# Fitting a minibinder to a helix and loop on a phage protein

The site on this coil containing protein, from an unclassified Caudoviricetes phage, posed a problem of mixed chemistry. A helix offered small aliphatic side chains beside a basic, histidine-rich amino terminus, while a neighbouring stretch combined aromatic rings with polar backbone. A binder had to cover the greasy surfaces without stranding the polar groups away from water.

The target sequence was: MKHKHHDKIVAKASNTGLVQFIKMNGEWEDAGLSDKFISFSEEYDYFLCLPQHKEACLHWLGGGEAQGEDPNRPNYFDDYANFVDRKNWSCSSWYMRKDINVRINTKKEKRWIIINTKYEEVDERLFEDEPDMLDRHPDSKAIQIEVEV

The starting design, a helical minibinder of 88 residues, was: SLEFLKNVKKVSDEEVVKQFKDFIIEKRNWAVDVMKDFKPDEKEAFKNLFTRSFYEIAKYVAEKKGNSKLYEELAKFAKEQLEIIFAQ

A model of the two together, with the target as the first chain:
Amino acid sequence: MKHKHHDKIVAKASNTGLVQFIKMNGEWEDAGLSDKFISFSEEYDYFLCLPQHKEACLHWLGGGEAQGEDPNRPNYFDDYANFVDRKNWSCSSWYMRKDINVRINTKKEKRWIIINTKYEEVDERLFEDEPDMLDRHPDSKAIQIEVEV
Amino acid sequence: SLEFLKNVKKVSDEEVVKQFKDFIIEKRNWAVDVMKDFKPDEKEAFKNLFTRSFYEIAKYVAEKKGNSKLYEELAKFAKEQLEIIFAQ
């Protein structure tokens, strides 16, 4: 019967530079000494990530939000990293990939933008409250979006 | 467990050697058991991991005790146990 952490043991053996987290008393933390001295016990839960993802992965494991960069739109960050399974470690997920940039989620607030539906144009201004549509182009409308601040 | 490393300075050299040996044997037994389910290339990566960790622990203990002769004893024991791991 395979060790409970077989796949993690293999990944760590193949890349000793991986960051190792251990879950202690319901909270994820840096394994510290055990990361340095290679230890996996079936009694504990572990998680591994590339060093580049250490801060985002730990924040995300603790219930925080993480944002991944859209591969087709530089500097545009999306919530897709949050929807990865936190309970089941996978060697193919974002925290194991060098080609994915992830940041710790900033506070999200709602704003209004004005679009022109005829010309498919967006006014660059972000409004905190629903803007007055009086005296605007008849095909213009206000929509509410989420933005990070 | 690596708990004995917290107490290296608090116990005699004789006691720390015993605790080191007990730890290395425990890890040897674990490694032999876990490797039963490994593919050949997985075994090689795993075995090499122990080489570095066993000697690093031996060095750490000897440095904390300030005793370079202690390292020679710990490293000899670590080498013997690594030979068992690598025979798998």
């Amino acid at each position: 019967m395979k060790h409970k952490h077989h796949d993690k043991i293999v990944a760590k053996a193949s890349n000793t530079g991986l960051v190792q987290f251990i879950k202690m008393n319901g909270e994820w933390e840096d394994a510290g000494l055990s990361d340095k001295f290679i230890s996996f016990s079936e009694e504990y839960d572990y998680f591994l990530c590339l060093p580049q993802h250490k801060e985002a992965c730990l924040h995300w494991l603790g219930g925080g939000e993480a944002q991944g960069e859209d591969p087709n739109r530089p500097n545009y960050f999306d919530d897709y990293a949050n929807f990865v399974d936190r309970k089941n470690w996978s060697c193919s997920s974002w925290y194991m990939r060098k080609d994915i940039n992830v940041r710790i989620n900033t506070k999200k607030e709602k704003r209004w933008i004005i679009i022109n539906t005829k010309y498919e144009e967006v006014d660059e201004r972000l409004f905190e409250d629903e803007p007055d549509m009086l005296d605007r182009h008849p095909d213009s409308k206000a929509i509410q979006i989420e933005v990070e601040v | 467990s690596l708990e004995f490393l917290k107490n290296v300075k608090k116990v005699s050299d004789e006691e720390v050697v015993k605790q080191f040996k007990d730890f290395i044997i425990e890890k040897r037994n674990w490694a032999v058991d876990v490797m039963k389910d490994f593919k050949p290339d997985e075994k090689e990566a795993f075995k090499n991991l122990f080489t570095r960790s066993f000697y690093e622990i031996a060095k750490y203990v000897a440095e904390k005790k300030g005793n370079s002769k202690l390292y020679e004893e710990l490293a000899k024991f670590a080498k013997e146990q690594l030979e068992i791991i690598f025979a798998q």

All structures and outcomes here were predicted computationally and, though plausible, were not checked by experiment. Each mutant was built on, and compared with, the best design so far, called the template.

## Helix 2 and the neighbouring face of helix 3

The first mutant combined Asp37Val with Glu56Phe, and its predicted binding was weaker than the template's. Asp37, on binder helix 2, had rested against target Lys2, while Glu56, on helix 3, had only grazed target Lys36. The mutant could not be placed reliably on the target. Removing acids near lysines may have cost favourable electrostatics, but neither change could be blamed alone.

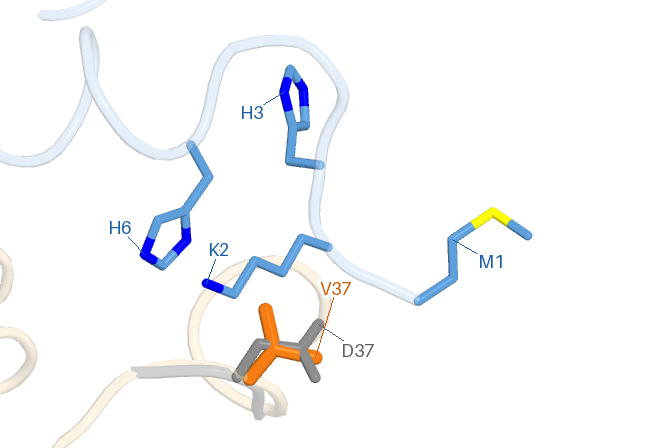
Asp37Val is shown near target Met1, Lys2, His3 and His6, with the old side chain gray, the new one orange and target residues blue. Throughout, dashed lines are the polar contacts of just the one model drawn; some don't hold up in repeat predictions, and the text doesn't count them.

The Ile57Leu mutant was predicted to bind about as strongly as the template. Either isomer lay against target Phe37 from helix 3, as suited hydrophobic side chains of equal size. Binder Ser53 gained a hydrogen bond to the backbone of that phenylalanine and binder Tyr60 also met it, but with no net benefit, so Ile57 stayed.

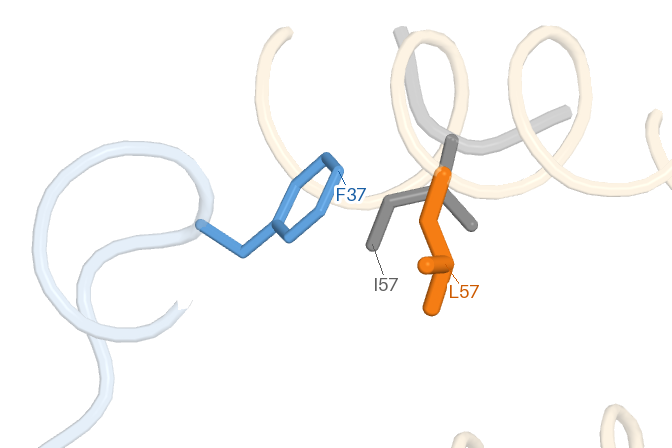
Ile57Leu is shown beside target Phe37.

Trp30Tyr was compared with the template, and its modelled binding was judged worse. From helix 2, Trp30 had covered target Ile9 and Phe40, whereas the tyrosine mutant had no trustworthy placement. The smaller, more polar phenol presumably could not replace the broad indole across that hydrophobic patch.

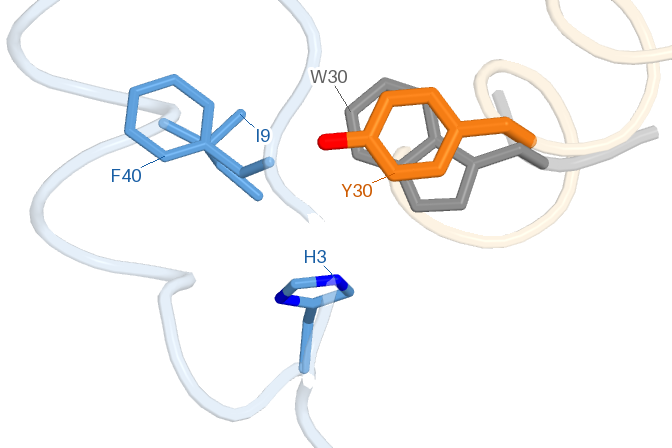
Trp30Tyr is shown with target His3, Ile9 and Phe40.

When the binder took on Asp37Arg, its predicted engagement with the target was severely impaired. No dependable arrangement of the complex emerged. The aspartate had lain against target Lys2, so repulsion between positive charges was a reasonable inference, consistent with the earlier mutant that lacked this acid.

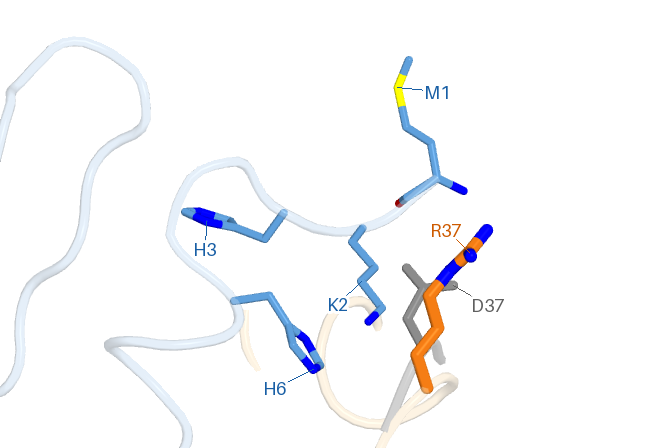
Asp37Arg is shown near target Met1, Lys2, His3 and His6.

## The margins of the interface

With Arg52Ser, the complex was expected to be about as stable as before. Arg52, on helix 3, had leaned on target Thr16 and hydrogen-bonded to it. Serine made no lasting contact, although binder Val34 picked up target Ile9. The hydrogen bond was apparently dispensable in this setting, but the template kept its arginine.

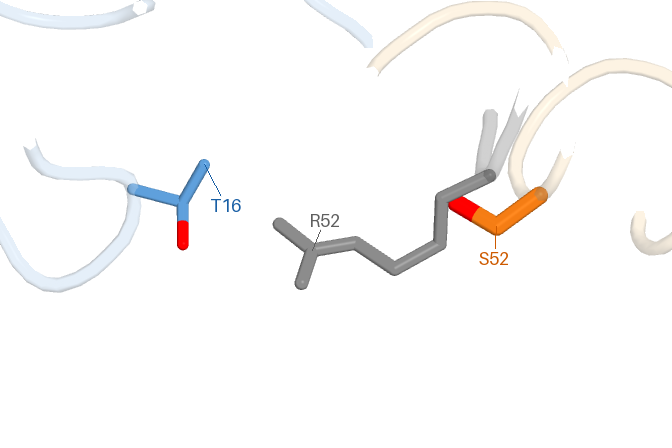
Arg52Ser is shown beside target Thr16.

For the mutant carrying Leu5Ala and Asp37Arg, computed binding was far weaker than the template's. Leu5, on helix 1, had touched target Leu33, and binder Asp37 had met target Lys2; their replacements could not be located with confidence. Since the charge reversal had been very damaging alone, the result said little about Leu5Ala.

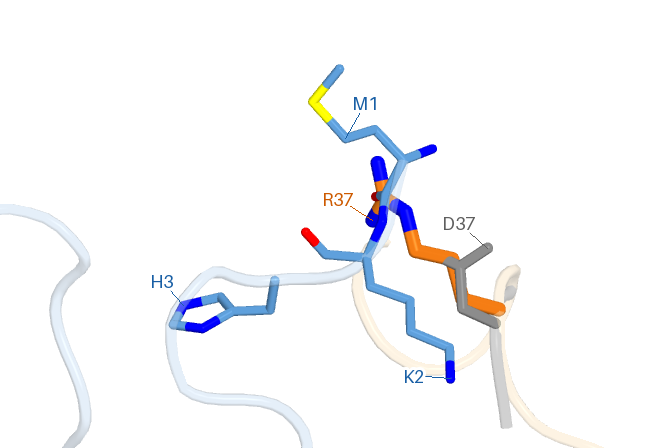
Asp37Arg is shown near target Met1, Lys2 and His3, with the mutant laid onto the template's pose.

The Leu2Ser mutant probably bound as strongly as the template, by prediction. Leu2 on helix 1 had contacted target Leu33 and Phe37, whereas serine held neither, and binder Leu49 also let go of target Thr16. This hydrophobic contact from helix 1 seemed to contribute little. The template was unchanged.

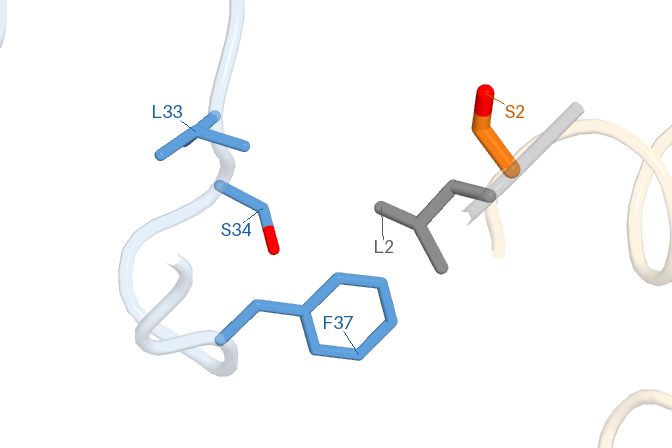
Leu2Ser is shown with target Leu33, Ser34 and Phe37.

## Along helix 3

Leu49Met was weighed against the template, and its predicted binding was judged better. Leucine had sat against target Ala13, Thr16 and Ile38; methionine kept Ala13 and Ile38 but traded Thr16 for Lys12. Farther along, binder Ser53 hydrogen-bonded to the backbone of target Phe37, and binder Glu56 and Tyr60 closed against that residue. An unbranched, flexible side chain may have let the helix settle more comfortably. This mutant became the template.

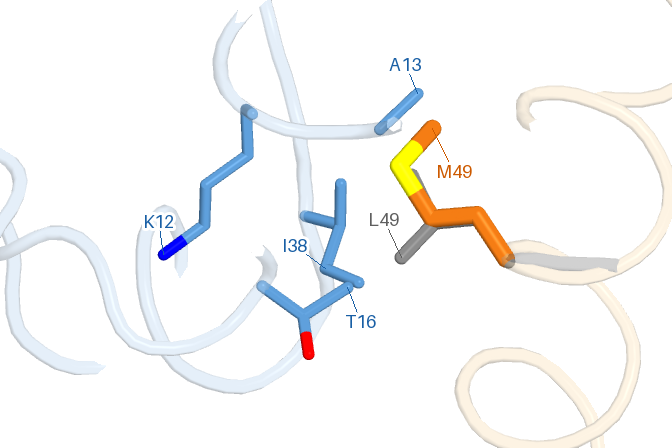
Leu49Met is shown among target Lys12, Ala13, Thr16 and Ile38.

When the binder took on Glu56Asp, its modelled engagement was preserved. The shorter acid still reached target Phe37, and binder Met49 added a contact with target Thr16. With the charge conserved, side-chain length seemed unimportant, and Glu56 was retained.

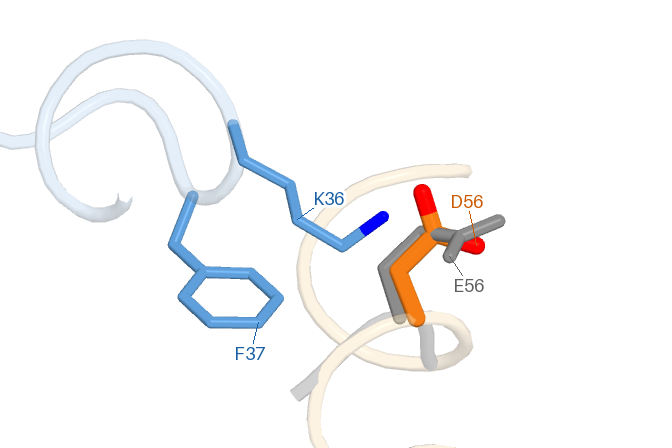
Glu56Asp is shown beside target Lys36 and Phe37.

With Glu42Trp, the complex was predicted to be much less stable. Glu42, early in helix 3, had lain against target Val10, and the mutant found no convincing fit. A valine neighbour might seem to invite a hydrophobic partner, but a rigid indole was perhaps too large for a space that suited flexible glutamate.

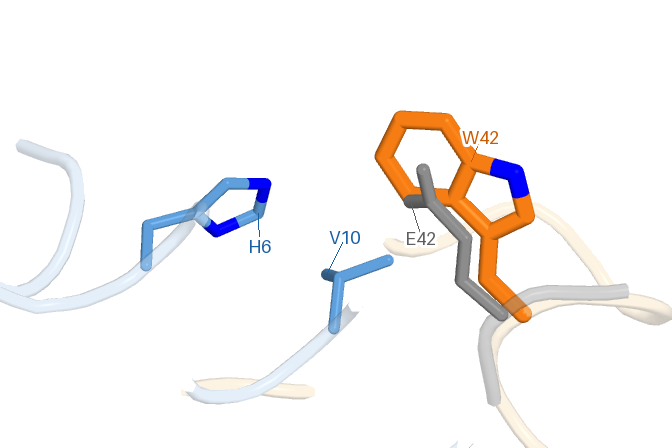
Glu42Trp is shown near target His6 and Val10, with the mutant superposed on the template's pose.

For Ile57Ala, computed binding was stronger than the template's. Alanine still touched target Phe37, as isoleucine had. Binder Lys27 gained a hydrogen bond to the backbone of target Ile38, and binder Val34 and Met49 reached target Ile9 and Thr16, respectively. In exchange, binder Leu2 left target Leu33, binder Trp30 left target His3, and binder Ser53 lost its hydrogen bond. Since equally bulky leucine had made no difference, reduced size plausibly gave the target's ring more room. Ala57 was carried forward.

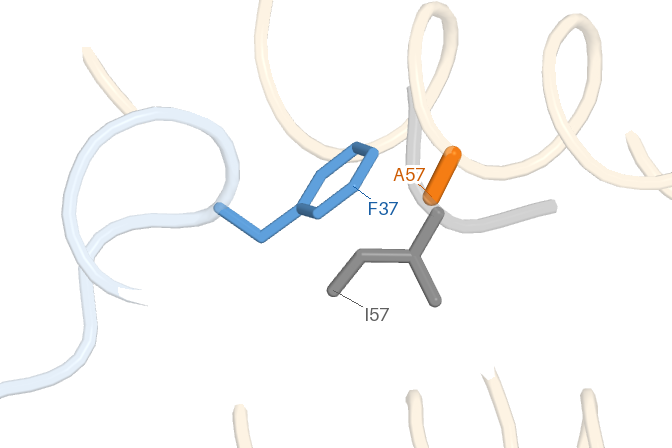
Ile57Ala is shown beside target Phe37.

The mutant pairing Met49Val with Phe50Met was predicted to bind more strongly. Valine kept target Ala13, Thr16 and Ile38 but released Lys12, while Met50 lacked the steady contact that Phe50 had made with target Ile38. Binder Lys27 and Ser53 gained hydrogen bonds to the backbone of target Phe37, and binder Glu56 settled against that residue. Meanwhile binder Val34 and Phe38 withdrew from target Ile9, and binder Ala45 from target Ala13. Less bulk may have favoured backbone bonding at some cost in packing, though neither change could be credited separately. Both entered the template.

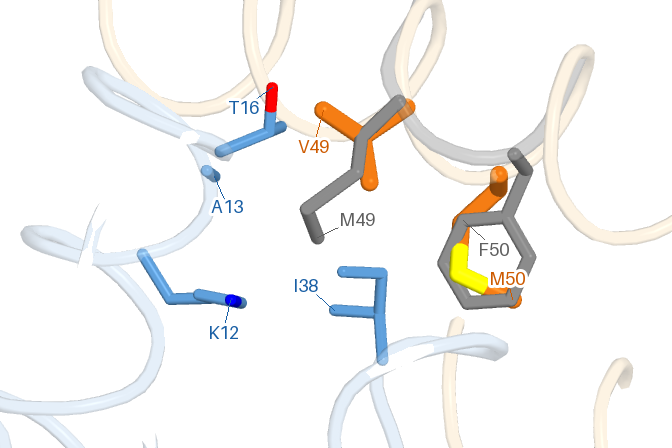
Met49Val and Phe50Met are shown with target Lys12, Ala13, Thr16 and Ile38.

## The binder loop and the middle of helix 3

Phe38Leu with Glu56Arg was set against the template, and its modelled binding was judged far worse. Phe38, in the loop after binder helix 2, had covered target His6 and Val10, and binder Glu56 had adjoined target Phe37. The mutant's position was too uncertain to read contacts from. Lost aromatic surface, a new positive charge near target Lys36, or both could have been responsible.

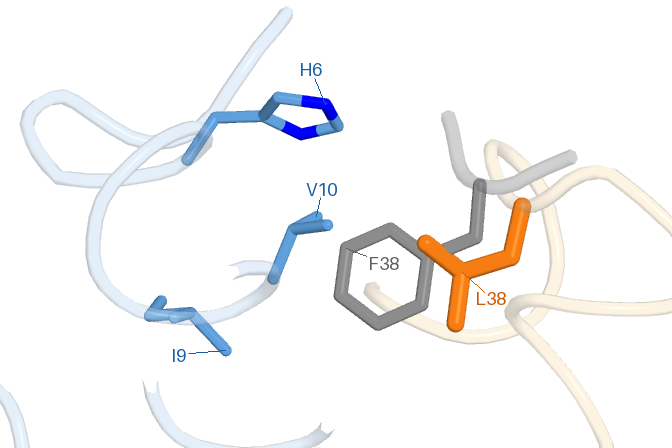
Phe38Leu is shown with target His6, Ile9 and Val10, with the mutant laid onto the template's pose.

When this template took on Arg52Ser, its predicted engagement was impaired. Arginine had only brushed target Thr16, and serine only brushed target Lys36, so the local contacts did not explain it. Elsewhere, binder Lys27 lost its hydrogen bonds to the backbone of target Phe37 and Ile38, and binder Leu2 left target Ser34. New packing by binder Phe46, Ser53 and Glu56 apparently did not compensate. The same change had been neutral earlier, suggesting that its effect depended on the surrounding residues.

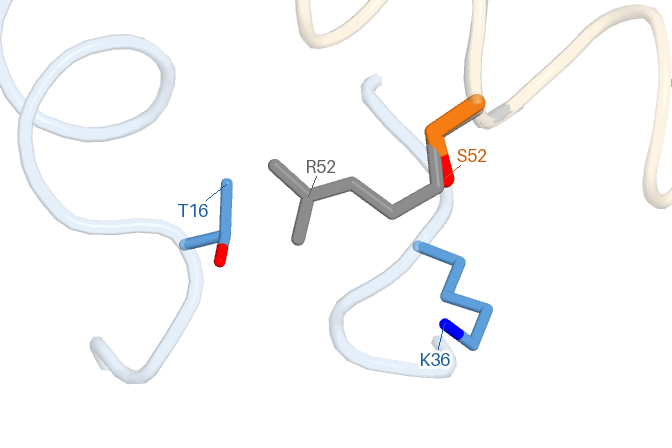
Arg52Ser is shown with target Thr16 and Lys36.

With Val49Ala, the complex was expected to be more stable. Alanine kept target Ala13 and gave up Thr16 and Ile38. Binder Met50 now reached target Ile38, binder Ser53 nestled against target Phe37, and binder Lys27 hydrogen-bonded to target Ser39. Taken with the earlier move from leucine to methionine, this suggested a crowded spot that either flexibility or smaller size could relieve. Ala49 joined the template.

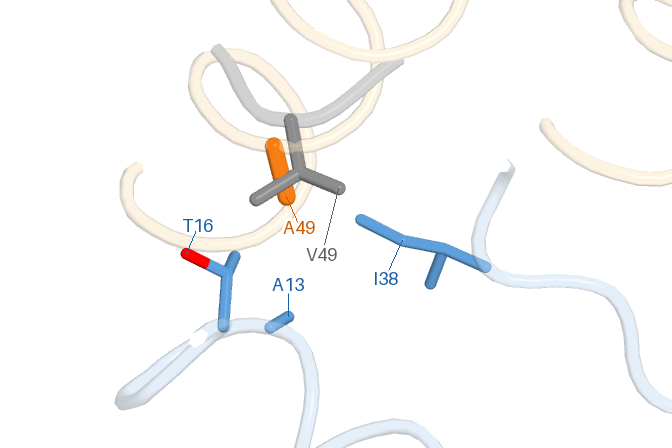
Val49Ala is shown among target Ala13, Thr16 and Ile38.

For Arg52Lys, predicted binding was on par with the template's. Lysine kept the hydrogen bond to target Thr16 and also lay against it. Either long, basic donor seemed adequate, and Arg52 stayed.

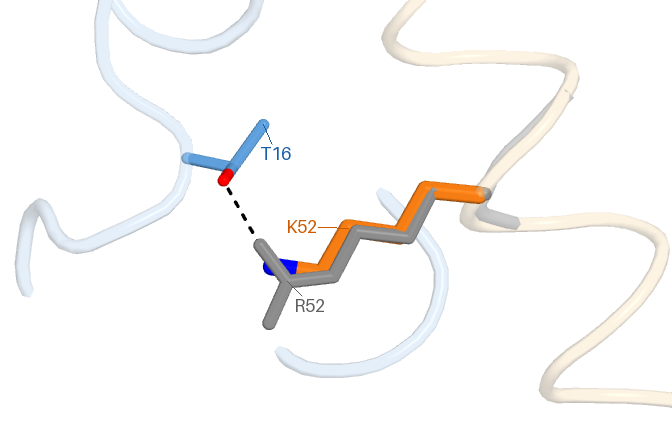
Arg52Lys is shown beside target Thr16.

## The interface as a whole

The best design differed from the start by Leu49Ala, Phe50Met and Ile57Ala, and was predicted to bind far better, with a confidently modelled interface.

Its sequence was: SLEFLKNVKKVSDEEVVKQFKDFIIEKRNWAVDVMKDFKPDEKEAFKNAMTRSFYEAAKYVAEKKGNSKLYEELAKFAKEQLEIIFAQ

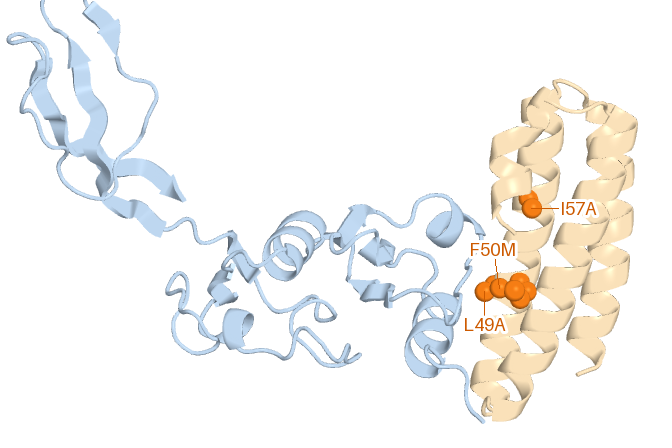
The whole final complex is shown with the target pale blue, the binder pale orange and the side chains that differ from the start as orange spheres.

Along the target's amino-terminal helix, the predictions favoured designs with aromatic cover: binder Trp30 on target Ile9, binder Phe38 on target His6 and Val10, and binder Phe46 on target Ile9 and Ala13. Of these, only Trp30, which also hydrogen-bonded to the backbone of target Phe40, was changed alone. On helix 3 they favoured alanine at binder positions 49 and 57, facing target Ala13 and Phe37. These small residues apparently left room for binder Met50 to meet target Ile38, and for binder Ser53, Glu56 and Tyr60 to gather around target Phe37.

Among polar groups, the predictions favoured an acid at binder position 37 beside target Lys2, and a long basic side chain at position 52 near target Thr16. Hydrogen bonds from binder Lys27 to target Phe37, Ile38 and Ser39 accompanied the later gains, although that lysine was never varied. The changes to avoid were arginine at binder position 37, tyrosine at 30 and tryptophan at 42. Replacing binder Phe38 or removing the acid at 56 was also suspect, though that evidence came only from paired changes.